Editing a minibinder against a DUF4166 domain-containing protein

The target, a DUF4166 domain-containing protein from Ignavibacteriota, has this sequence: MKTISDYIGETLRFFQPSVFKRFHELKANDVLIGSIQQKGFFGMLWSVTLQNKNWEIYKPSCWRTILEVREAGYEMPIASFKRDGLRSKGTLSLPKGESLKIVPHLFKGFCEITNEQGDSYMRIKLNKISWGDKAEITIEKRAEVIDKYPWIIMLAYIIILEQKQRAHSS

The starting binder, a helical chain of 66 residues, has this one: NEEDAELLEAILEDLQFLRKQEKYRDEIKQMLAMSPDELLRLFRRFRANGGRGPDELFEFHRKLRQ

Predicted starting complex, target first:
Amino acid sequence: MKTISDYIGETLRFFQPSVFKRFHELKANDVLIGSIQQKGFFGMLWSVTLQNKNWEIYKPSCWRTILEVREAGYEMPIASFKRDGLRSKGTLSLPKGESLKIVPHLFKGFCEITNEQGDSYMRIKLNKISWGDKAEITIEKRAEVIDKYPWIIMLAYIIILEQKQRAHSS
Amino acid sequence: NEEDAELLEAILEDLQFLRKQEKYRDEIKQMLAMSPDELLRLFRRFRANGGRGPDELFEFHRKLRQ
């Protein structure tokens, strides 16, 4: 079974097949490996499928910039993301005290996932030229954490898309 | 029609999601007792008045009931 770390040196891409739908596809060399469907009137829930496993990413409150992750069919979150203060960087809290940093660089058009020491595991770069081909993902090093929690790719993509939308609206 | 059906589905998805979180349990129960046409009118009015988030929706609905 292929892990996220096994994609080092390969091109991963997010696509939005229709501008009128809140649906996104993740492909590895043109092979569909996952998807995201944003749901609801307020758009507070994203259904995530990756390698035949399902999660939900959601906003537990409209007042806070927090995202939680749960396995499909379960009520309890397995992870949470919270911003470190007012701006861009945030902490992803994982089970058993593990944490990662999710670092959007909105003006440069990419988002990094790092450990607490700043070592980069992956980068999500937005494609500003094509409306259907939304982002390119680079896996920068092998890590057990990205293999254990492969949905981190989807979370980072959601975060940078949401921040782009807010920056445009301001 | 198809636009009404899509909007109603999106509304019901969020009401079911928000109901699980208990914060707005009584307000959501009231909204789930509405007819489909009443729900559509409420949410369309909410958007037309610049409403964005669920807390604003529940405040908007509460003011209409006064």

The site centres on a target loop containing G40, F41 and F42, with K39, M44, Y58, C62, W63 and E75 nearby. The binder lays helix 1 along this loop, while helices 3 and 4 also touch its phenylalanines. Every structure and every effect on binding described here comes from computation, not experiment.

Each variant is built on the best design so far, called the reference. Target residues are always marked as such; all others are the binder's.

1. Should L7I with K23E raise any concern for binding? Prediction: Yes, binding is expected to worsen sharply. In the reference, L7 in helix 1 rests against target F41, and loop residue K23 grazes target W63. The variant has no reliable placement on the target. Isoleucine branches nearer the backbone and may fit F41 less well, but the two edits cannot be separated. The starting design remains the reference.

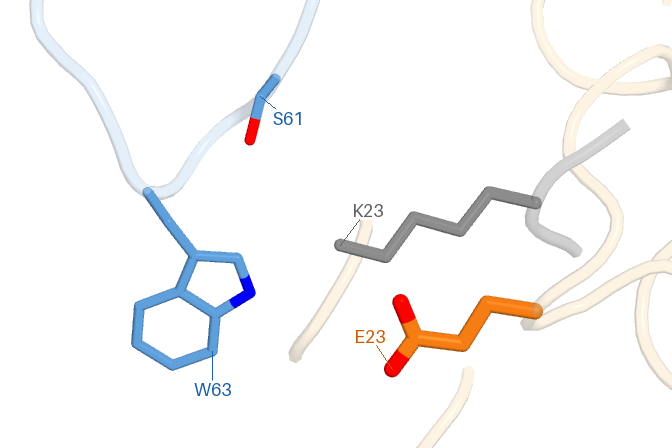
K23E is overlaid on the earlier pose near target S61 and W63, with the old side chain gray, the new one orange and target residues blue. Throughout, dashed lines are the polar contacts of just the one model drawn; some don't hold up in repeat predictions, and the text doesn't count them.

2. How would you categorise D14H, F17K, R52I and G53L together: affinity-enhancing, affinity-reducing or neutral? Prediction: Strongly affinity-reducing. D14 hydrogen-bonds to the backbone of target F41 and F42, F17 lies against target M44 and Y58, and loop residues R52 and G53 only brush target F42. No dependable complex emerges. A carboxylate is well suited to accepting hydrogen bonds from backbone amides, so its loss is a plausible cause. The edits are dropped.

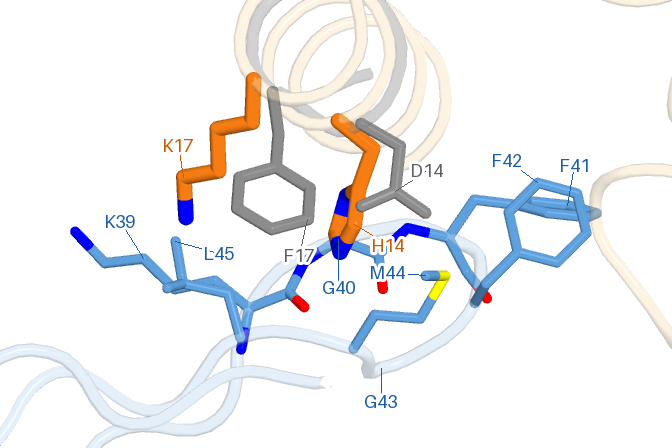
D14H and F17K are overlaid on the earlier pose beside target residues K39 through L45.

3. Should you expect D14G, F17Y, K23V and L57A to boost binding? Prediction: No, expect a decline. Glycine has no side chain to take over D14's hydrogen bonds, and alanine shortens L57, which reaches from helix 4 to target F42. Either could outweigh whatever tyrosine does near target Y58 or valine near target W63. The pose is too uncertain to tell, and the reference stays.

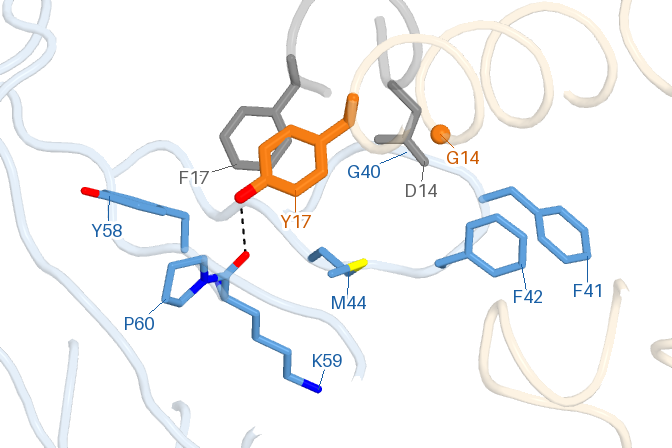
F17Y and D14G are shown with target G40, F41, F42, M44, Y58, K59 and P60.

4. Is the combination I11L, K23F, F43E and L57D favourable or unfavourable for binding? Prediction: Very unfavourable. In the reference, I11, F43 and L57 form part of a nonpolar lining around target F41 and F42, while K23 is peripheral. The variant finds no convincing pose. Putting carboxylates against those rings probably carries a high cost for shedding water, though no edit is isolated. None is kept.

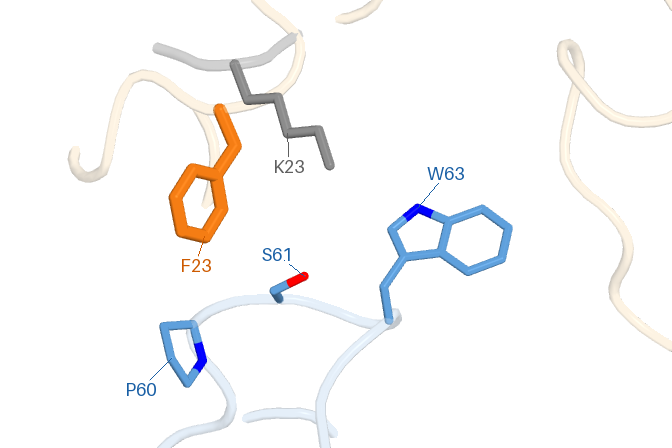
K23F is overlaid on the earlier pose near target P60, S61 and W63.

5. How does a variant with A10Q and F17H compare with the reference? Prediction: It probably outperforms the reference. Q10 keeps alanine's contact with target G40 and its backbone hydrogen bond with target F41, and now also leans on F41. H17 retains phenylalanine's contacts with target M44 and Y58, reaches target L45, and hydrogen-bonds to the backbone of target K59. A ring that can both pack and hydrogen-bond seems to suit this spot, although the edits share the credit. This becomes the reference.

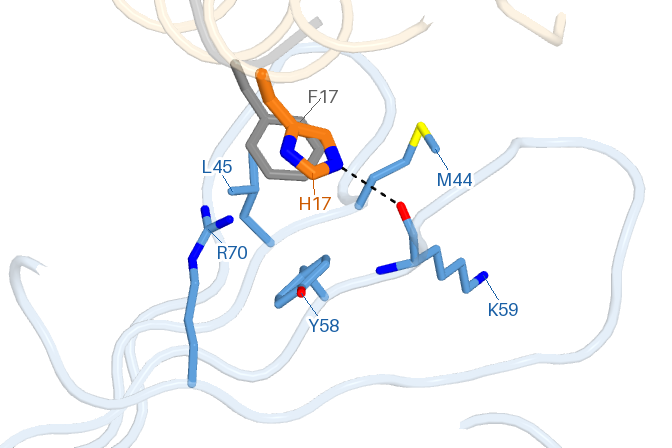
F17H is shown among target M44, L45, Y58, K59 and R70.

6. Is there reason to worry about D55G with F58I? Prediction: No, they seem to leave binding about the same. Both sit in helix 4. D55 only skims target C62, and glycine skims target C62 and W63; F58 has no lasting contact, and isoleucine just reaches C62. Elsewhere, small gains, such as P54 meeting target M44, may offset losses, such as R47's hydrogen bond to the backbone of target F41. The reference is unchanged.

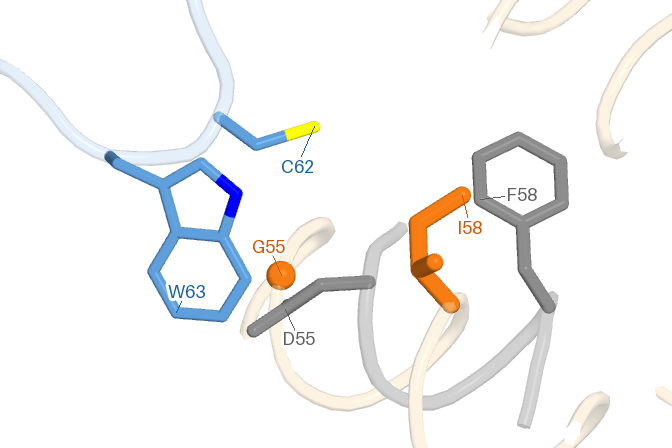
D55G and F58I are shown near target C62 and W63.

7. Would you class F43R with F46Q as enhancing, reducing or neutral for affinity? Prediction: Reducing, by a wide margin. Both phenylalanines project from helix 3 onto target F41 and F42. With charged and polar replacements, the binder cannot be docked with confidence, which suggests that the target's rings need a nonpolar surface here. The pair is discarded.

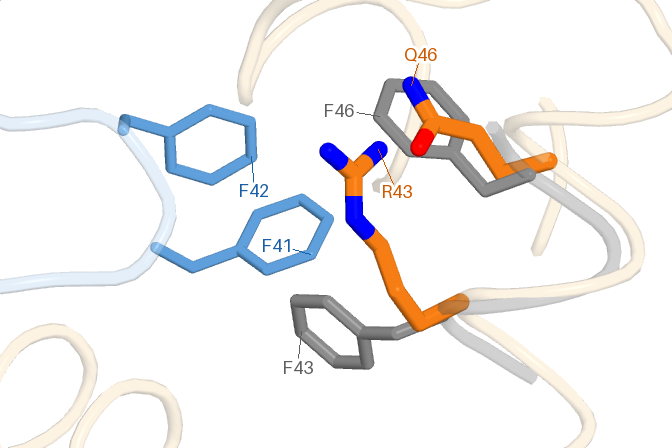
F43R and F46Q are overlaid on the earlier pose beside target F41 and F42.

8. Are Q10N, I11M, Q21G and L57Q likely to boost binding? Prediction: No, expect a steep decline. Asparagine shortens the side chain lying on target G40 and F41, and methionine reshapes I11's contact with F41. Glycine removes the side chain of Q21, which hydrogen-bonds to the backbone of target P60, and L57Q brings a polar group to target F42. With no trustworthy pose, the cause stays open. The reference stands.

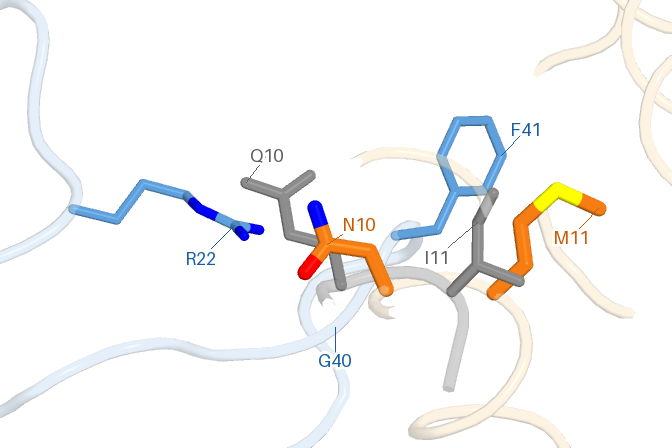
Q10N and I11M are shown with target R22, G40 and F41.

9. Do L7M, F43Y and P54E favour or disfavour binding? Prediction: They strongly disfavour it. M7 still touches target F41, and Y43 both target phenylalanines. E54 keeps proline's contacts with target F42 and C62, adding target M44 and a hydrogen bond to the C62 backbone. Meanwhile D14 loses its packing on F42, and H17 on target L45. These shifts hardly explain so large a drop, though a charge beside F42 may be costly. The variant is set aside.

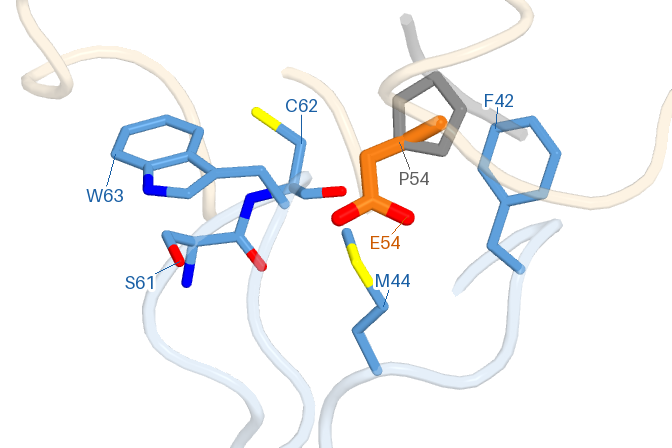
P54E is shown among target F42, M44, S61, C62 and W63.

10. How do Q10S, D14E, H17I and R52I fare against the reference? Prediction: They probably fall far short of it. Serine offers less surface to target G40 and F41, glutamate lengthens the side chain bonded to the target loop's backbone, and isoleucine cannot make H17's hydrogen bond to target K59. R52 hardly meets the target. No credible pose results, perhaps because several helix 1 contacts change at once. Nothing is carried forward.

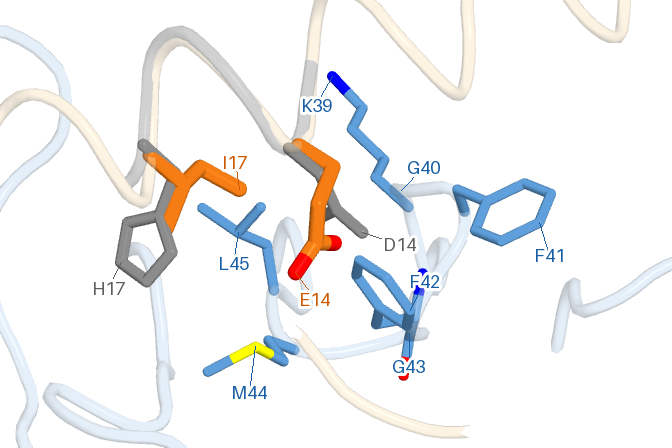
D14E and H17I are overlaid on the earlier pose beside target residues K39 through L45.

11. Should F43N with F46W be a concern for binding? Prediction: Yes, binding is expected to become much worse. The side chains that cover target F41 and F42 become small and polar at 43 and bulkier at 46, and the binder's placement turns uncertain. A larger ring at one position apparently cannot make up for losing the other, or may itself fit poorly. The reference is retained.

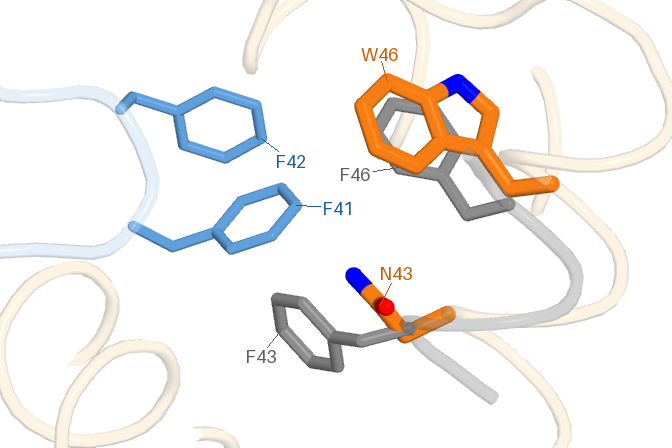
F46W and F43N are shown with target F41 and F42.

12. Which category fits E13V, G53T and F58I: affinity-enhancing, affinity-reducing or neutral? Prediction: Affinity-enhancing. E13 lies along target K39 and hydrogen-bonds to the backbone of target G40, whereas V13 simply rests on G40. Q10 now bonds to that backbone and to target R22, though it leaves target F41, and D14 gains target M44. T53 only grazes target F42, like glycine before it, and I58 makes no regular contact. Valine may let helix 1 settle differently, but its effect is not isolated. All three edits enter the reference.

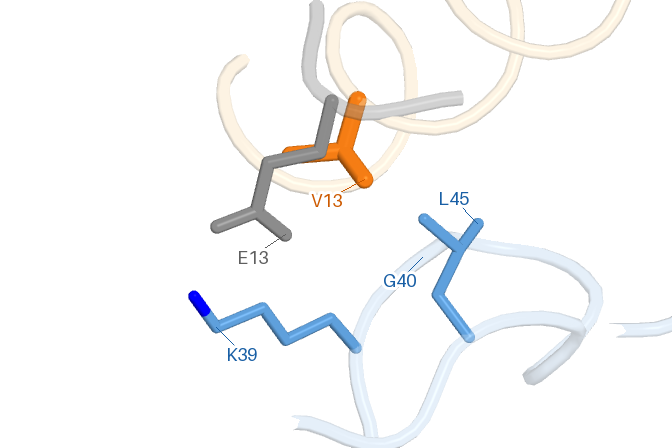
E13V is shown beside target K39, G40 and L45.

13. Would you expect Q10R with D14E to boost binding? Prediction: No, expect a large decline. R10 loses glutamine's hydrogen bonds to target R22 and G40 and places a positive charge close to R22. E14 keeps the bonds to the backbone of target F41 and F42 but leaves target M44, and H17 loses target M44, L45 and its bond to target K59. Repulsion and a longer side chain at 14 may both displace helix 1. Neither edit is kept.

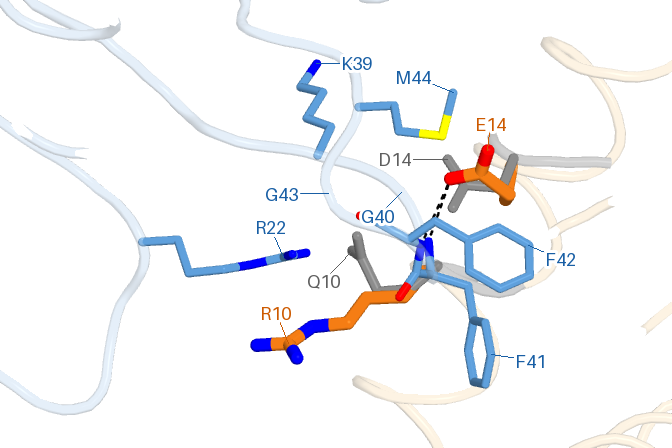
D14E and Q10R are shown with target R22 and residues K39 through M44.

14. Are D14E, K20P and F43W together favourable or unfavourable for binding? Prediction: Highly unfavourable. Besides lengthening D14 and enlarging a ring against target F41 and F42, the variant removes K20's salt bridge with target E75. Its pose is unreliable. Proline may distort helix 1, and D14E again appears in a weaker design, but the blame cannot be assigned. The reference holds.

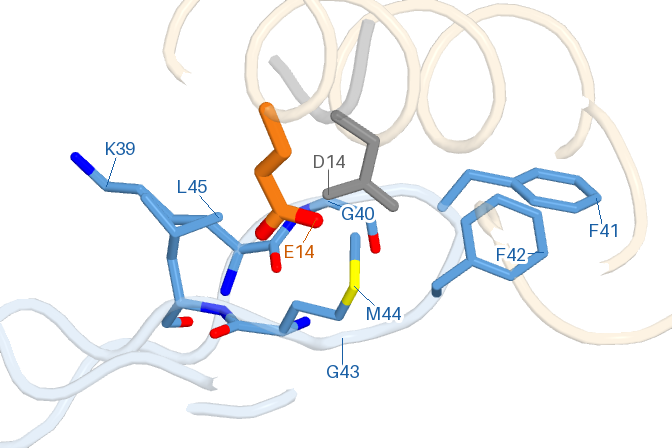
D14E is overlaid on the earlier pose beside target residues K39 through L45.

15. Where does a variant with I11K and F46K stand relative to the reference? Prediction: Probably far below it. I11 touches target F41, and F46 both F41 and F42. With lysines in their place, no well-defined complex forms. Charges in this nonpolar lining likely hurt the interface, and perhaps the packing between the binder's own helices. Both edits are dropped.

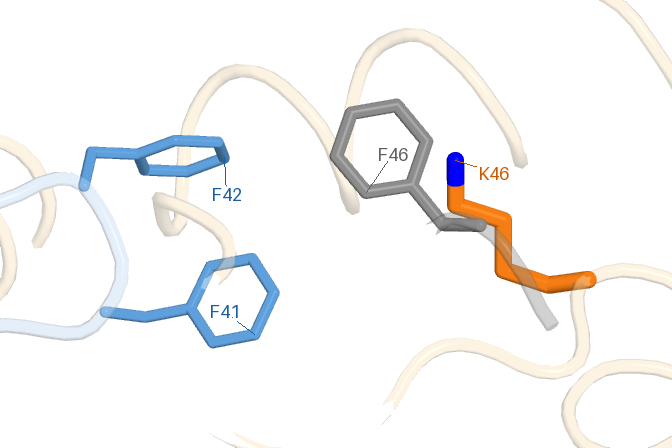
F46K is overlaid on the earlier pose beside target F41 and F42.

16. Need you worry about L18V with P54I? Prediction: Yes, binding is expected to worsen. L18 in helix 1 spans target F42 and M44, but the shorter valine reaches only M44. I54 touches the same pair as proline. I11 and D14 also lose their packing on target F41, despite some gains elsewhere, including D55 on target C62. Side chains that branch close to the backbone may fit less well here. The reference stays.

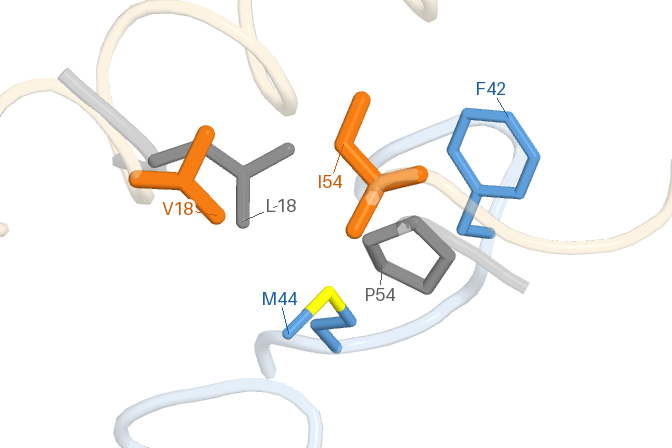
P54I and L18V are shown with target F42 and M44.

17. Do Q21M, K23E, Y24V and D55G count as enhancing, reducing or neutral for affinity? Prediction: Enhancing. In the loop after helix 1, M21 trades glutamine's hydrogen bonds with target S61 for packing on target P60 and S61. E23 meets target W63, where lysine had no lasting contact. V24 settles on target C62 and W63, whereas tyrosine only brushed S61, and G55 lightly touches the same pair. Broader coverage of this largely nonpolar patch may explain the gain, though no single edit can claim it. K23E's presence here also shows that it need not be harmful, despite variant 1. This is the new reference.

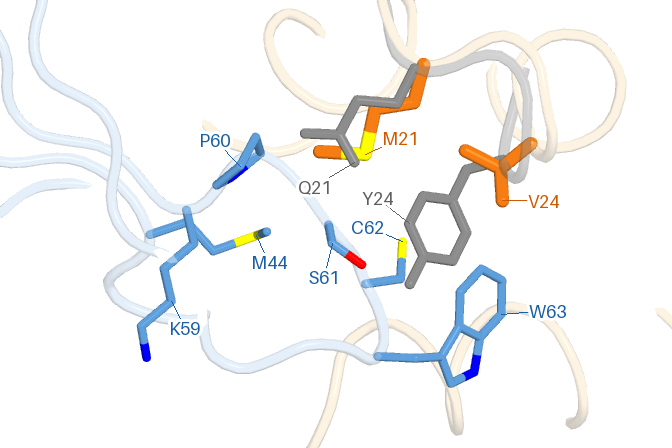
Q21M and Y24V are shown with target M44 and residues K59 through W63.

18. Should L18M with E22P be expected to boost binding? Prediction: Yes, a boost is likely. M18 lies against target M44 just as leucine does, and neither glutamate nor proline at 22 holds a contact with the target. The contacts therefore do not explain the gain. Flexible methionine might fit more closely, or proline might stiffen the loop carrying M21, E23 and V24. Both edits join the reference.

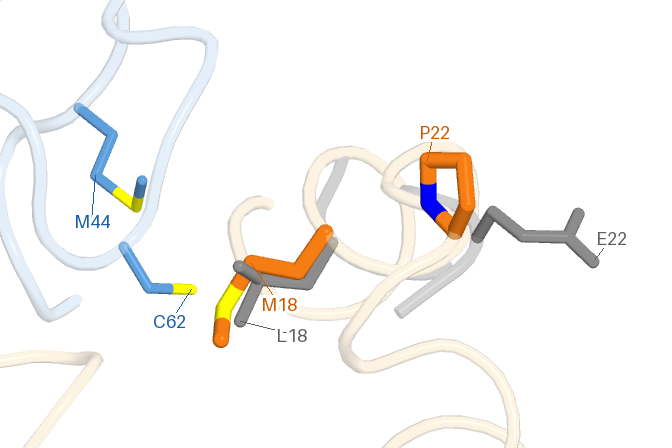
L18M and E22P are shown with target M44 and C62.

19. Is the set K20Q, F43W, R47W and T53S favourable or unfavourable for binding? Prediction: Neither; it looks neutral. Q20 gives up the salt bridge with target E75 but also removes a like charge near target R70, and these may cancel. W43 still covers target F41 and F42, W47 takes arginine's place on F41, and S53, like threonine, skims F42. I11 and F46 lose contact with F41, so the larger rings may just redistribute the packing. The reference is unchanged.

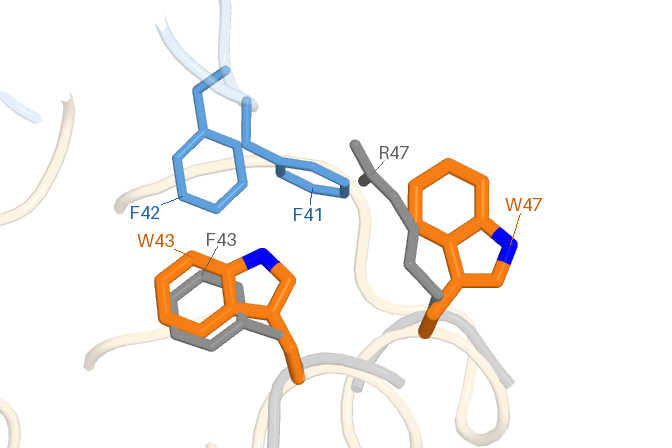
F43W and R47W are shown with target F41 and F42.

The best design is variant 18, predicted to bind far better than the start. It carries A10Q, E13V, F17H, L18M, Q21M, E22P, K23E, Y24V, G53T, D55G and F58I. In its confidently modelled interface, G55 also forms a backbone hydrogen bond with target C62, and I58 rests on target W63.

Its sequence is: NEEDAELLEQILVDLQHMRKMPEVRDEIKQMLAMSPDELLRLFRRFRANGGRTPGELIEFHRKLRQ

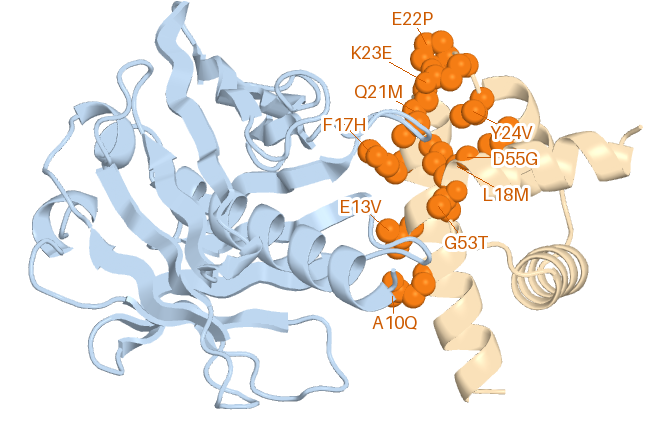
The whole final complex is shown with the target pale blue, the binder pale orange and the side chains that differ from the start as orange spheres.

What does this target want from a binder? Since edits always come in groups, the lessons are inferences. The predictions favour a nonpolar enclosure for target F41 and F42, built from L7, I11, F43, F46, P54 and L57. Position 43 seems to need a large ring, and can accommodate tryptophan.

Along helix 1, they favour aspartate at 14 to bond to the target loop's backbone, glutamine at 10 for target R22 and G40, a compact valine at 13, histidine at 17 for the backbone of target K59, and methionine at 18 against target M44. Nonpolar M21 and V24 suit the patch from target P60 to W63, while K20's salt bridge appears dispensable.

The predictions argue against charged or small polar side chains around the two target phenylalanines, a positive charge facing target R22, proline within helix 1, and replacing D14, even with glutamate.